Q: A phenylalanine on one target helix is met by both a helix and the strands of the binder. What surrounds it? The target is a Roadblock/LAMTOR2 domain-containing protein from Thermofilum: MLLSAAGNKARVVVMETALKAVLSRARGFKALAVVRGKKPYVAGELDEGVLYKVDELFAFITSTFKQLKGGSVRVILAEYEGRGLVFVKLGFESYMVALYTDLPLGAAYYEARRMAREIAPLLGVI

The starting minibinder has 66 residues: QEEELRRFFRQVSRYFKKLFKDIYGVEDPEEELEKLHKNPPNAYMYSANGLTIYFEVDPDDLEEAQ

Here is the predicted structure of the unmutated complex.
């Protein structure tokens, strides 16, 4: 029981340390999260309550779009007055979400795709 | 077909507006012109009320047809 909790804590620390490093190299991004099987890992300011709402929205979007068009959503980017949010599908039940400010949409897209490429291998190791 | 897709993007837009209030503290925008574009082969751009949404999709429709 105690060892199990300590083991979980260690895995969270390892992943969140990696996410902090990825985030530190991403200009204009304020927060970065990875969700894998409903388990969140966060770097920067992104509240778990908000992340829950993000997860619900992503589930709604992906299931509804598949019903409408039969396709899969890989990237979602939303922006309002220079404030933005990016989703990138990483794999089965896993995705990245990031928050950015004051970037052109194309720049945010490119940087988010780069971050996702850096993160995806980490999911395969842990 | 296209009407269902517009309705879907309206719903998504409402979700994002609520989310942006929670994250950034922004106010609801006033009504503005709604636009939806499909950018071939696999992207959609939706904008309304100052909010821009971009989807990149896998063209599973072609694969799923088999």
């Amino acid at each position: 029981m105690l060892l199990s909790a300590a083991g979980n804590k260690a895995r969270v620390v390892v992943m969140e340390t990696a996410l902090k490093a990825v985030l530190s190299r991403a200009r204009g991004f304020k927060a970065l999260a990875v969700v894998r099987g409903k388990k969140p890992y966060v770097a920067g300011e992104l509240d778990e309550g908000v992340l829950y709402k993000v997860d619900e929205l992503f589930a709604f979007i992906t299931s509804t779009f598949k019903q409408l068009k039969g396709g899969s959503v890989r990237v979602i980017l939303a922006e309002y007055e220079g404030r933005g949010l990016v989703f990138v599908k990483l794999g089965f039940e896993s995705y990245m979400v990031a928050l950015y400010t004051d970037l052109p949409l194309g720049a945010a897209y490119y940087e988010a795709r780069r971050m996702a490429r850096e993160i995806a291998p980490l999911l395969g190791v842990i | 077909q296209e009407e269902e897709l517009r309705r879907f993007f309206r719903q998504v837009s409402r979700y994002f507006k609520k989310l942006f209030k929670d994250i950034y503290g922004v106010e609801d925008p006033e009504e503005e012109l709604e636009k939806l574009h499909k950018n071939p082969p696999n992207a959609y751009m939706y904008s309304a009320n100052g909010l821009t949404i971009y989807f990149e999709v896998d063209p599973d429709d072609l694969e799923e047809a088999q």

A: That is target Phe65, part of a hydrophobic surface beneath the binder's first helix. Alongside, the binder's third strand pairs with the target strand running from Arg74 to Glu79. All structures and effects on binding here are computed, not measured.

Q: Call the best design so far the parent sequence. Say we give it lysine in place of Glu30 and leucine in place of Phe55. Is a gain, a loss or no real change in binding predicted?

A: A gain, and both carry forward. On the third strand, Leu55 keeps target Phe65 and Val73 but gives up Ile61 and Ile76, while binder Asp61 gains a hydrogen bond to target Ser72. Loop position 30 has no steady contact either way. Neither replacement can be credited alone.

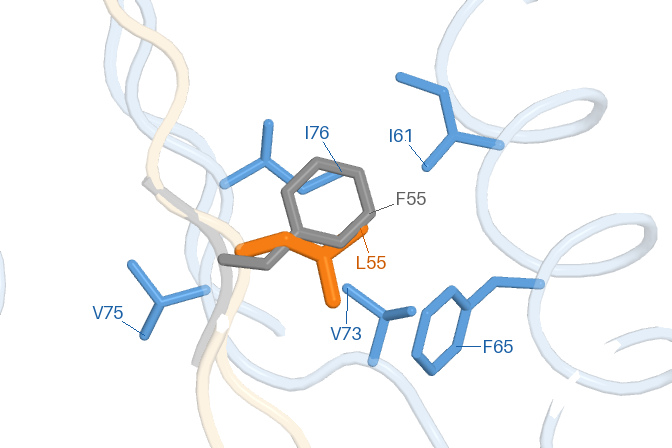
Leucine (new, orange) in place of Phe55 (old, gray), with target Ile61, Phe65, Val73, Val75 and Ile76 in blue. Only one of the repeated predictions is pictured each time, with dashes for its possible hydrogen bonds; a bond that most other predictions lack is treated as absent in the text.

Q: Is the variant with tryptophan in place of Phe20 and asparagine in place of Asp58 predicted to bind more strongly?

A: No, more weakly. On the first helix, Trp20 keeps the contacts around target Tyr80 and adds a hydrogen bond to Arg83's backbone. Loop residue 58 retains its backbone bond to target Ser72. These contacts don't explain the loss.

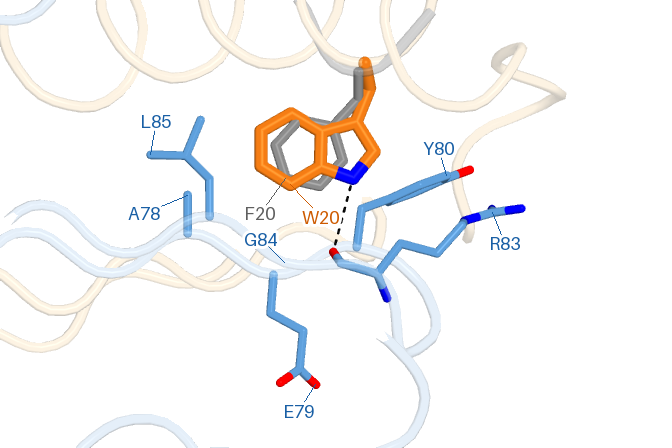
Tryptophan in place of Phe20, with target Ala78, Glu79, Tyr80, Arg83, Gly84 and Leu85.

Q: Is glutamate in place of Leu19, with leucine in place of Tyr44, neutral for binding?

A: No, it is predicted to be very detrimental. Helix position 19 trades packing against target Val54 for a salt bridge with Lys53, and binder Phe16 loses target Ile61 and Ile76. On the second strand, Leu44 still meets target Phe65. The bridge probably cannot repay the lost hydrophobic packing.

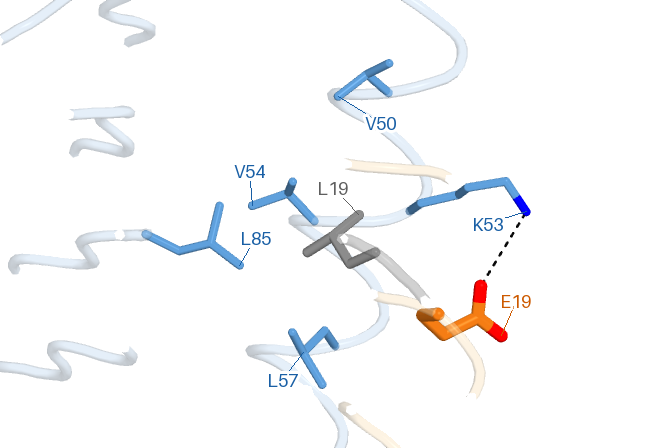
Glutamate in place of Leu19, with target Val50, Lys53, Val54, Leu57 and Leu85.

Q: Does serine in place of both Tyr44 and Leu55 undermine what the parent sequence does well?

A: Yes, predicted binding falls sharply. Both originally lie against target Phe65. Ser44 only grazes target Lys69, and Ser55 keeps Phe65 but loses Val73. Small polar side chains probably cover this greasy patch poorly.

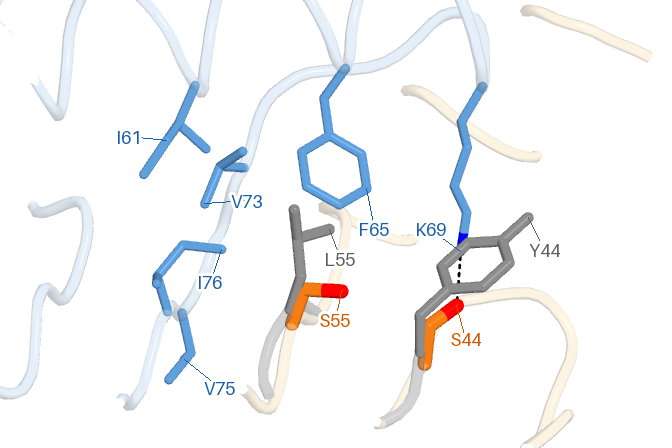
Serine in place of Tyr44 and Leu55, with target Ile61, Phe65, Lys69, Val73, Val75 and Ile76.

Q: Suppose we put tyrosine in place of Phe16 and proline in place of Leu19. Gain, loss or no real change?

A: A large predicted loss. Phe16 sits among target Leu57, Phe58, Ile61, Ile76 and Ala78, and Leu19 against Val54. Neither newcomer holds a steady contact, and the binder shifts. Proline may distort the helix, and tyrosine's hydroxyl may suit the nonpolar pocket badly.

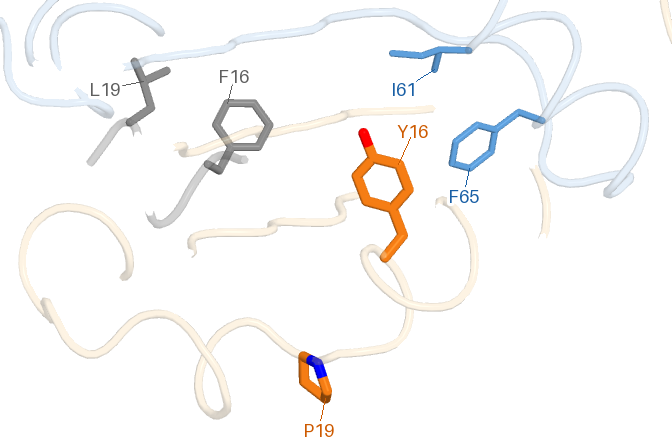
Tyrosine in place of Phe16 and proline in place of Leu19, with the old binder overlaid on the new pose, beside target Ile61 and Phe65.

Q: Does glutamate in place of Lys18, with leucine in place of Pro29, make a stronger binder?

A: Yes, it is predicted to be stronger, and becomes the parent sequence. Helix position 18 has no lasting contact either way, and loop residue 29 still rests on target Tyr80. Binder Lys30, introduced earlier, now forms a salt bridge with target Glu81, perhaps because the loop is freer without proline.

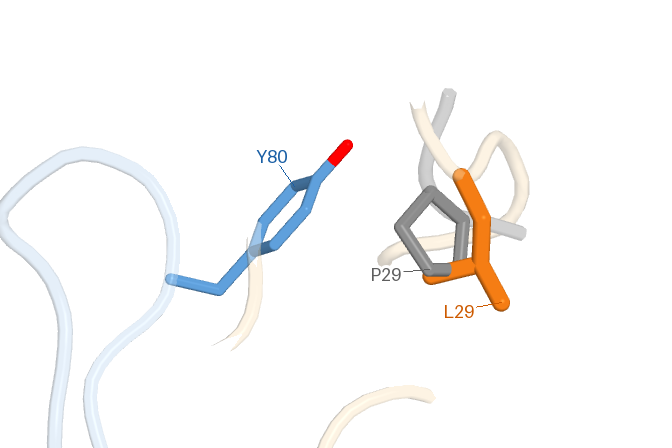
Leucine in place of Pro29, with target Tyr80.

Q: Is it neutral to have glutamate in place of Phe16 and leucine in place of Tyr24?

A: No, modelled binding is far worse. Late in the helix, Tyr24 hydrogen-bonds to the backbone of target Gly84 and Tyr100, which leucine's side chain cannot do. Glu16 leaves the hydrophobic pocket for target Phe60 as the binder moves, plausibly because burying a charge is costly.

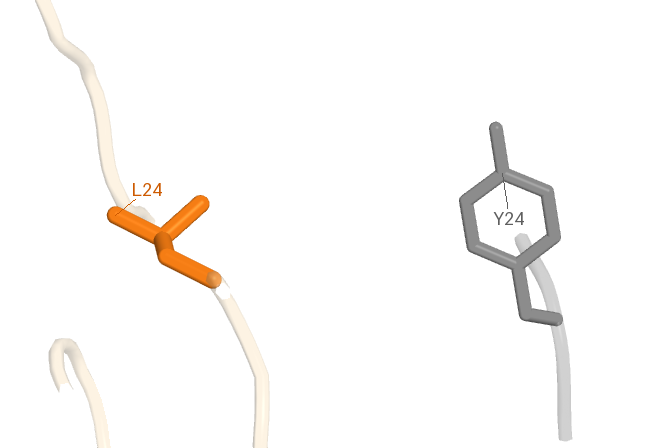
Leucine in place of Tyr24, with the old binder overlaid on the new pose and no target residue close enough to draw.

Q: Does glutamine in place of Leu19, with phenylalanine in place of Leu55, undermine the parent sequence?

A: Yes, severely, in the prediction. Gln19 meets target Lys53 instead of Val54, and binder Phe20 loses target Glu79 and Tyr80. Phe55 regains target Ile61 and Ile76 but drops Val73. Polarity at 19 is again a suspect, though this also reverses part of an earlier gain.

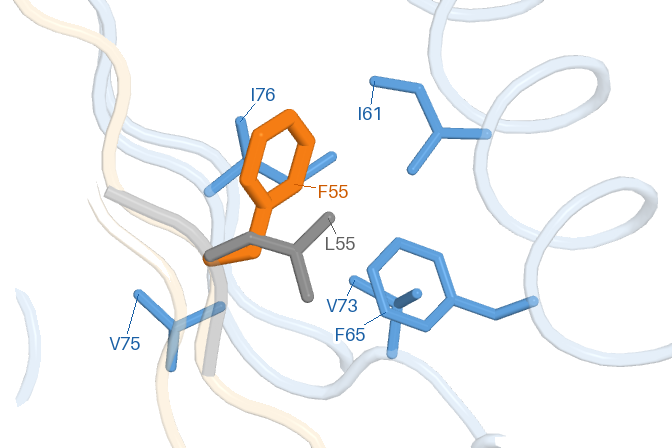
Phenylalanine in place of Leu55, with target Ile61, Phe65, Val73, Val75 and Ile76.

Q: Say we introduce glutamine in place of Tyr24 and asparagine in place of Leu51. Does binding rise, fall or hold?

A: It is predicted to fall steeply. Gln24 merely brushes target Arg83, losing the bonds to Gly84 and Tyr100. Strand position 51 goes from a glancing contact to packing against target Tyr80. Tyrosine's rigid ring probably positions its hydroxyl in a way glutamine cannot imitate.

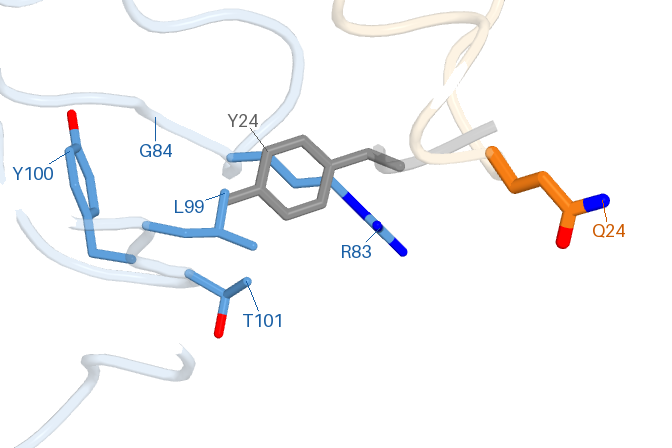
Glutamine in place of Tyr24, with target Arg83, Gly84, Leu99, Tyr100 and Thr101.

Q: Is the variant with arginine in place of Ile23 and isoleucine in place of Leu55 stronger?

A: No, it is expected to be far weaker. Helix residue Ile23 nestles against target Val50 and Leu99, whereas arginine only skims Arg83, and the binder repositions. Ile55 keeps leucine's partners and adds target Ile76, so the long, charged side chain at 23 seems the likelier cause.

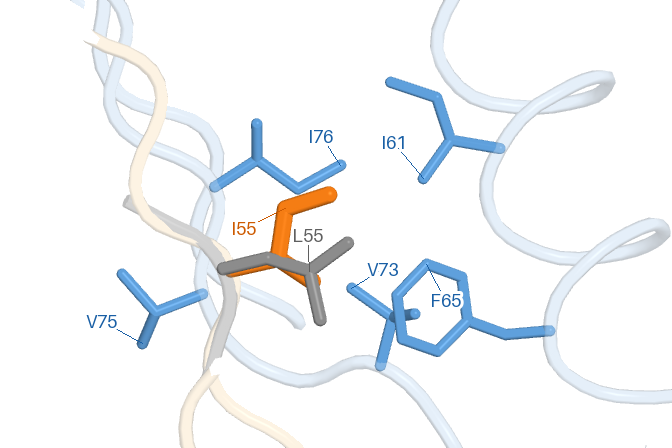
Isoleucine in place of Leu55, with target Ile61, Phe65, Val73, Val75 and Ile76.

Q: Are isoleucine in place of Val12 and asparagine in place of Asp22 neutral together?

A: Yes, predicted binding is about the same, and the parent sequence stays. On the helix, Ile12 keeps target Ile61 and adds Phe60, while Asn22 loses the salt bridge to target Lys53. Either that bridge matters little or the replacements offset each other.

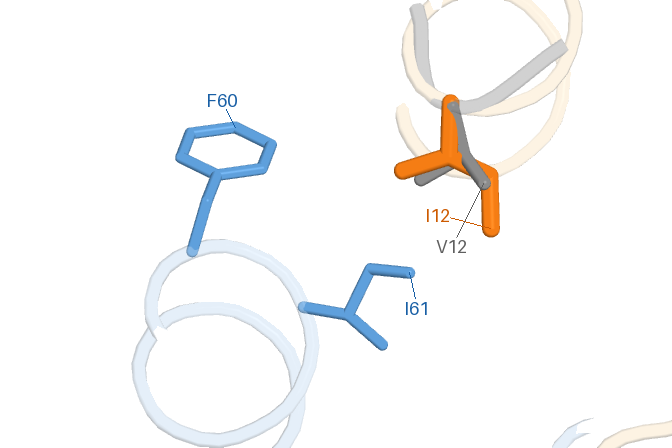
Isoleucine in place of Val12, with target Phe60 and Ile61.

Q: Do alanine in place of Val12 and isoleucine in place of Val26 undermine binding?

A: No, the variant is predicted to keep pace, though it isn't carried forward. Ala12 still reaches target Ile61, and loop residue 26 keeps target Tyr80 while adding Arg83. Position 12 appears to accept nonpolar side chains of several sizes.

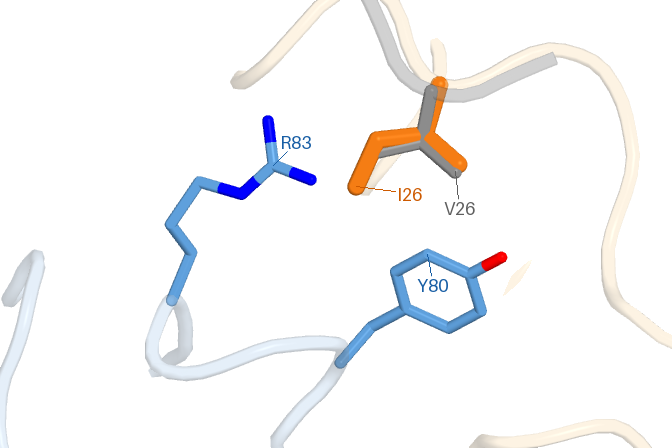
Isoleucine in place of Val26, with target Tyr80 and Arg83.

Q: Take glutamate in place of Phe8 and threonine in place of Val26. Gain, loss or no real change?

A: A large predicted loss. Helix residue Phe8 normally covers target Ile61, Thr64, Phe65 and Leu68, and Val26 touches Tyr80. The variant cannot be placed reliably, so its contacts are unknown, but a charge seems ill suited to that largely hydrophobic surface.

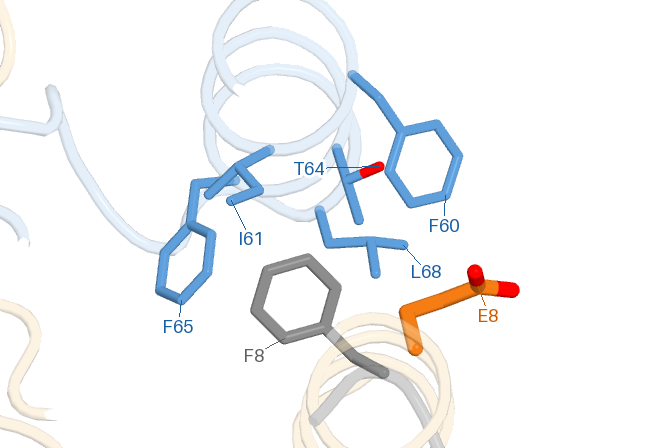
Glutamate in place of Phe8, with target Phe60, Ile61, Thr64, Phe65 and Leu68.

Q: With glutamate in place of Phe20 and leucine in place of Asp58, is the binder stronger?

A: No, it is computed to be much weaker. Position 20 exchanges packing across target Ala78, Glu79, Tyr80 and Gly84 for a salt bridge with Arg83. Leu58 keeps the backbone bond but loses aspartate's bridge to target Arg74. Both losses may contribute.

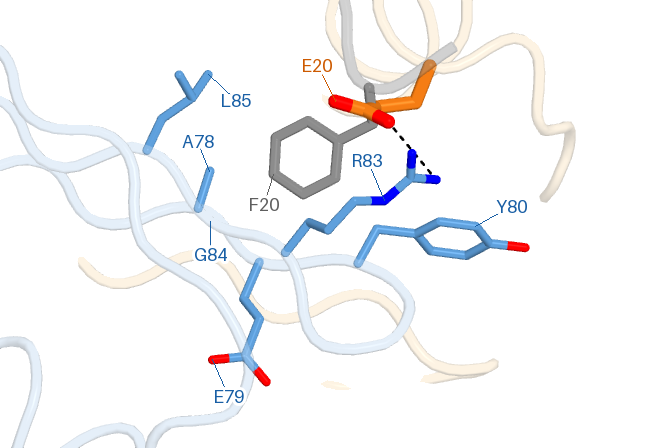
Glutamate in place of Phe20, with target Ala78, Glu79, Tyr80, Arg83, Gly84 and Leu85.

Q: Is glutamate in place of Val26, plus tyrosine in place of Glu56, a neutral change?

A: No, it is predicted to be detrimental. Glu26 lets go of target Tyr80. Tyr56 preserves the strand pairing but loses salt bridges to target Arg74 and Arg113 and a hydrogen bond to Tyr109. An acid probably suits that basic patch better.

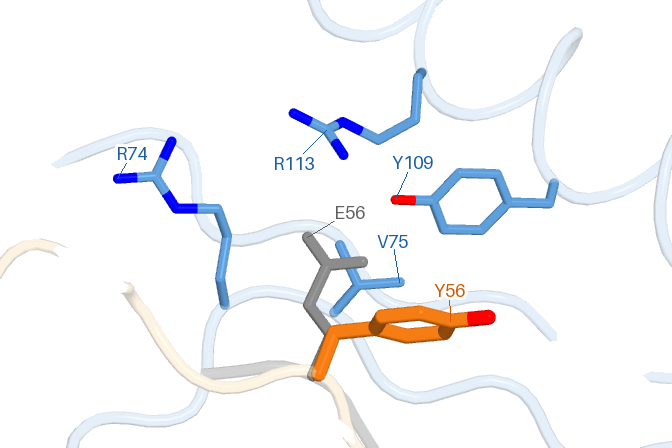
Tyrosine in place of Glu56, with target Arg74, Val75, Tyr109 and Arg113.

Q: Do proline in place of Asp22 and threonine in place of Val26 undermine the interface?

A: Yes, modelled binding drops greatly. The binder shifts, position 22 loses target Lys53, and position 26 leaves Tyr80. Since the Asn22 variant loses the same bridge without evident cost, helix disruption by proline is a likelier explanation, although threonine may contribute.

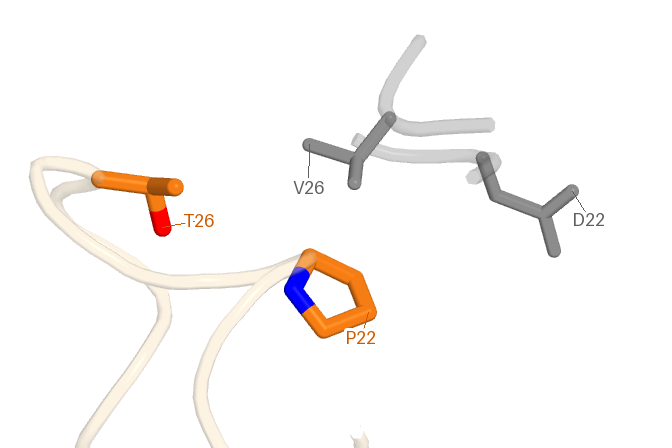
Proline in place of Asp22 and threonine in place of Val26, with the old binder overlaid on the new pose and no target residue close enough to draw.

Q: Say we put lysine in place of Asp28 and proline in place of Leu33. Gain, loss or no real change?

A: A predicted gain, and both loop replacements are kept. Position 28 gives up a backbone hydrogen bond with target Tyr80, and 33 has no steady contact either way. Binder Phe20 gains target Arg83, and binder Ile23 gains target Leu85. The loop may seat the helix better, but the replaced residues' own contacts don't explain the gain.

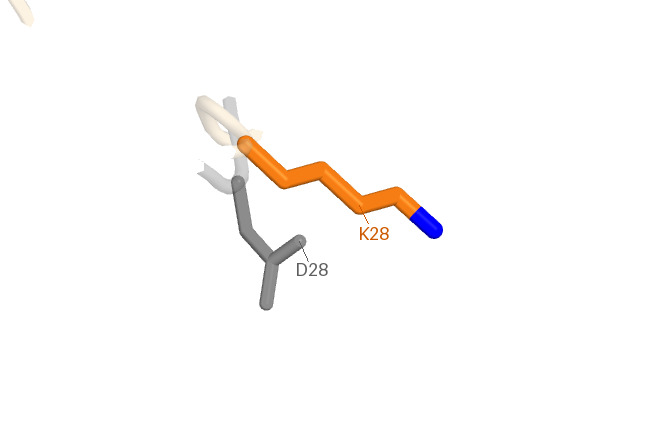
Lysine in place of Asp28, with no target residue close enough to draw.

Q: Which design is best overall?

A: That variant, which has a confidently modelled interface and is predicted to bind far better than the start. It carries Glu18, Lys28, Leu29, Lys30, Pro33 and Leu55: QEEELRRFFRQVSRYFKELFKDIYGVEKLKEEPEKLHKNPPNAYMYSANGLTIYLEVDPDDLEEAQ

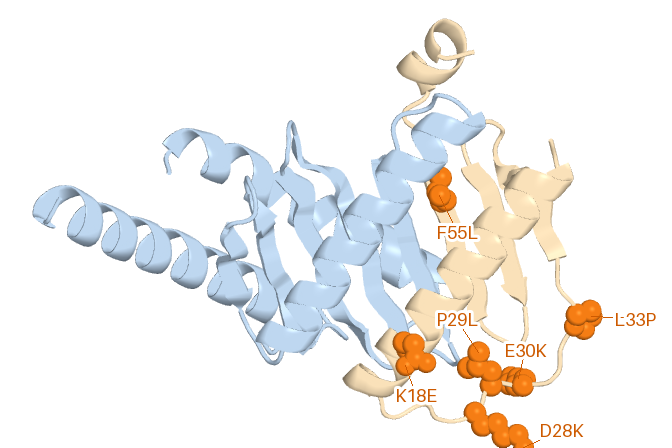
The final complex, with the target pale blue, the binder pale orange and side chains that differ from the start as orange spheres.

Q: What does this target want from a binder?

A: The replacements come in pairs, so individual roles are inferred. The predictions favor a hydrophobic helix face, with rings at binder positions 8, 16 and 20, aliphatic side chains at 19 and 23, and Tyr24 bonding to the target backbone. They favor a paired strand with Glu56 facing the target's arginines, and Leu55 joining Tyr44 over target Phe65. In the loop, they favor nonpolar residues at 26 and 29 against target Tyr80, and lysine at 30 near target Glu81. They disfavor proline within the first helix, serines beside target Phe65, and polar or charged residues on the hydrophobic face, even where a new salt bridge forms.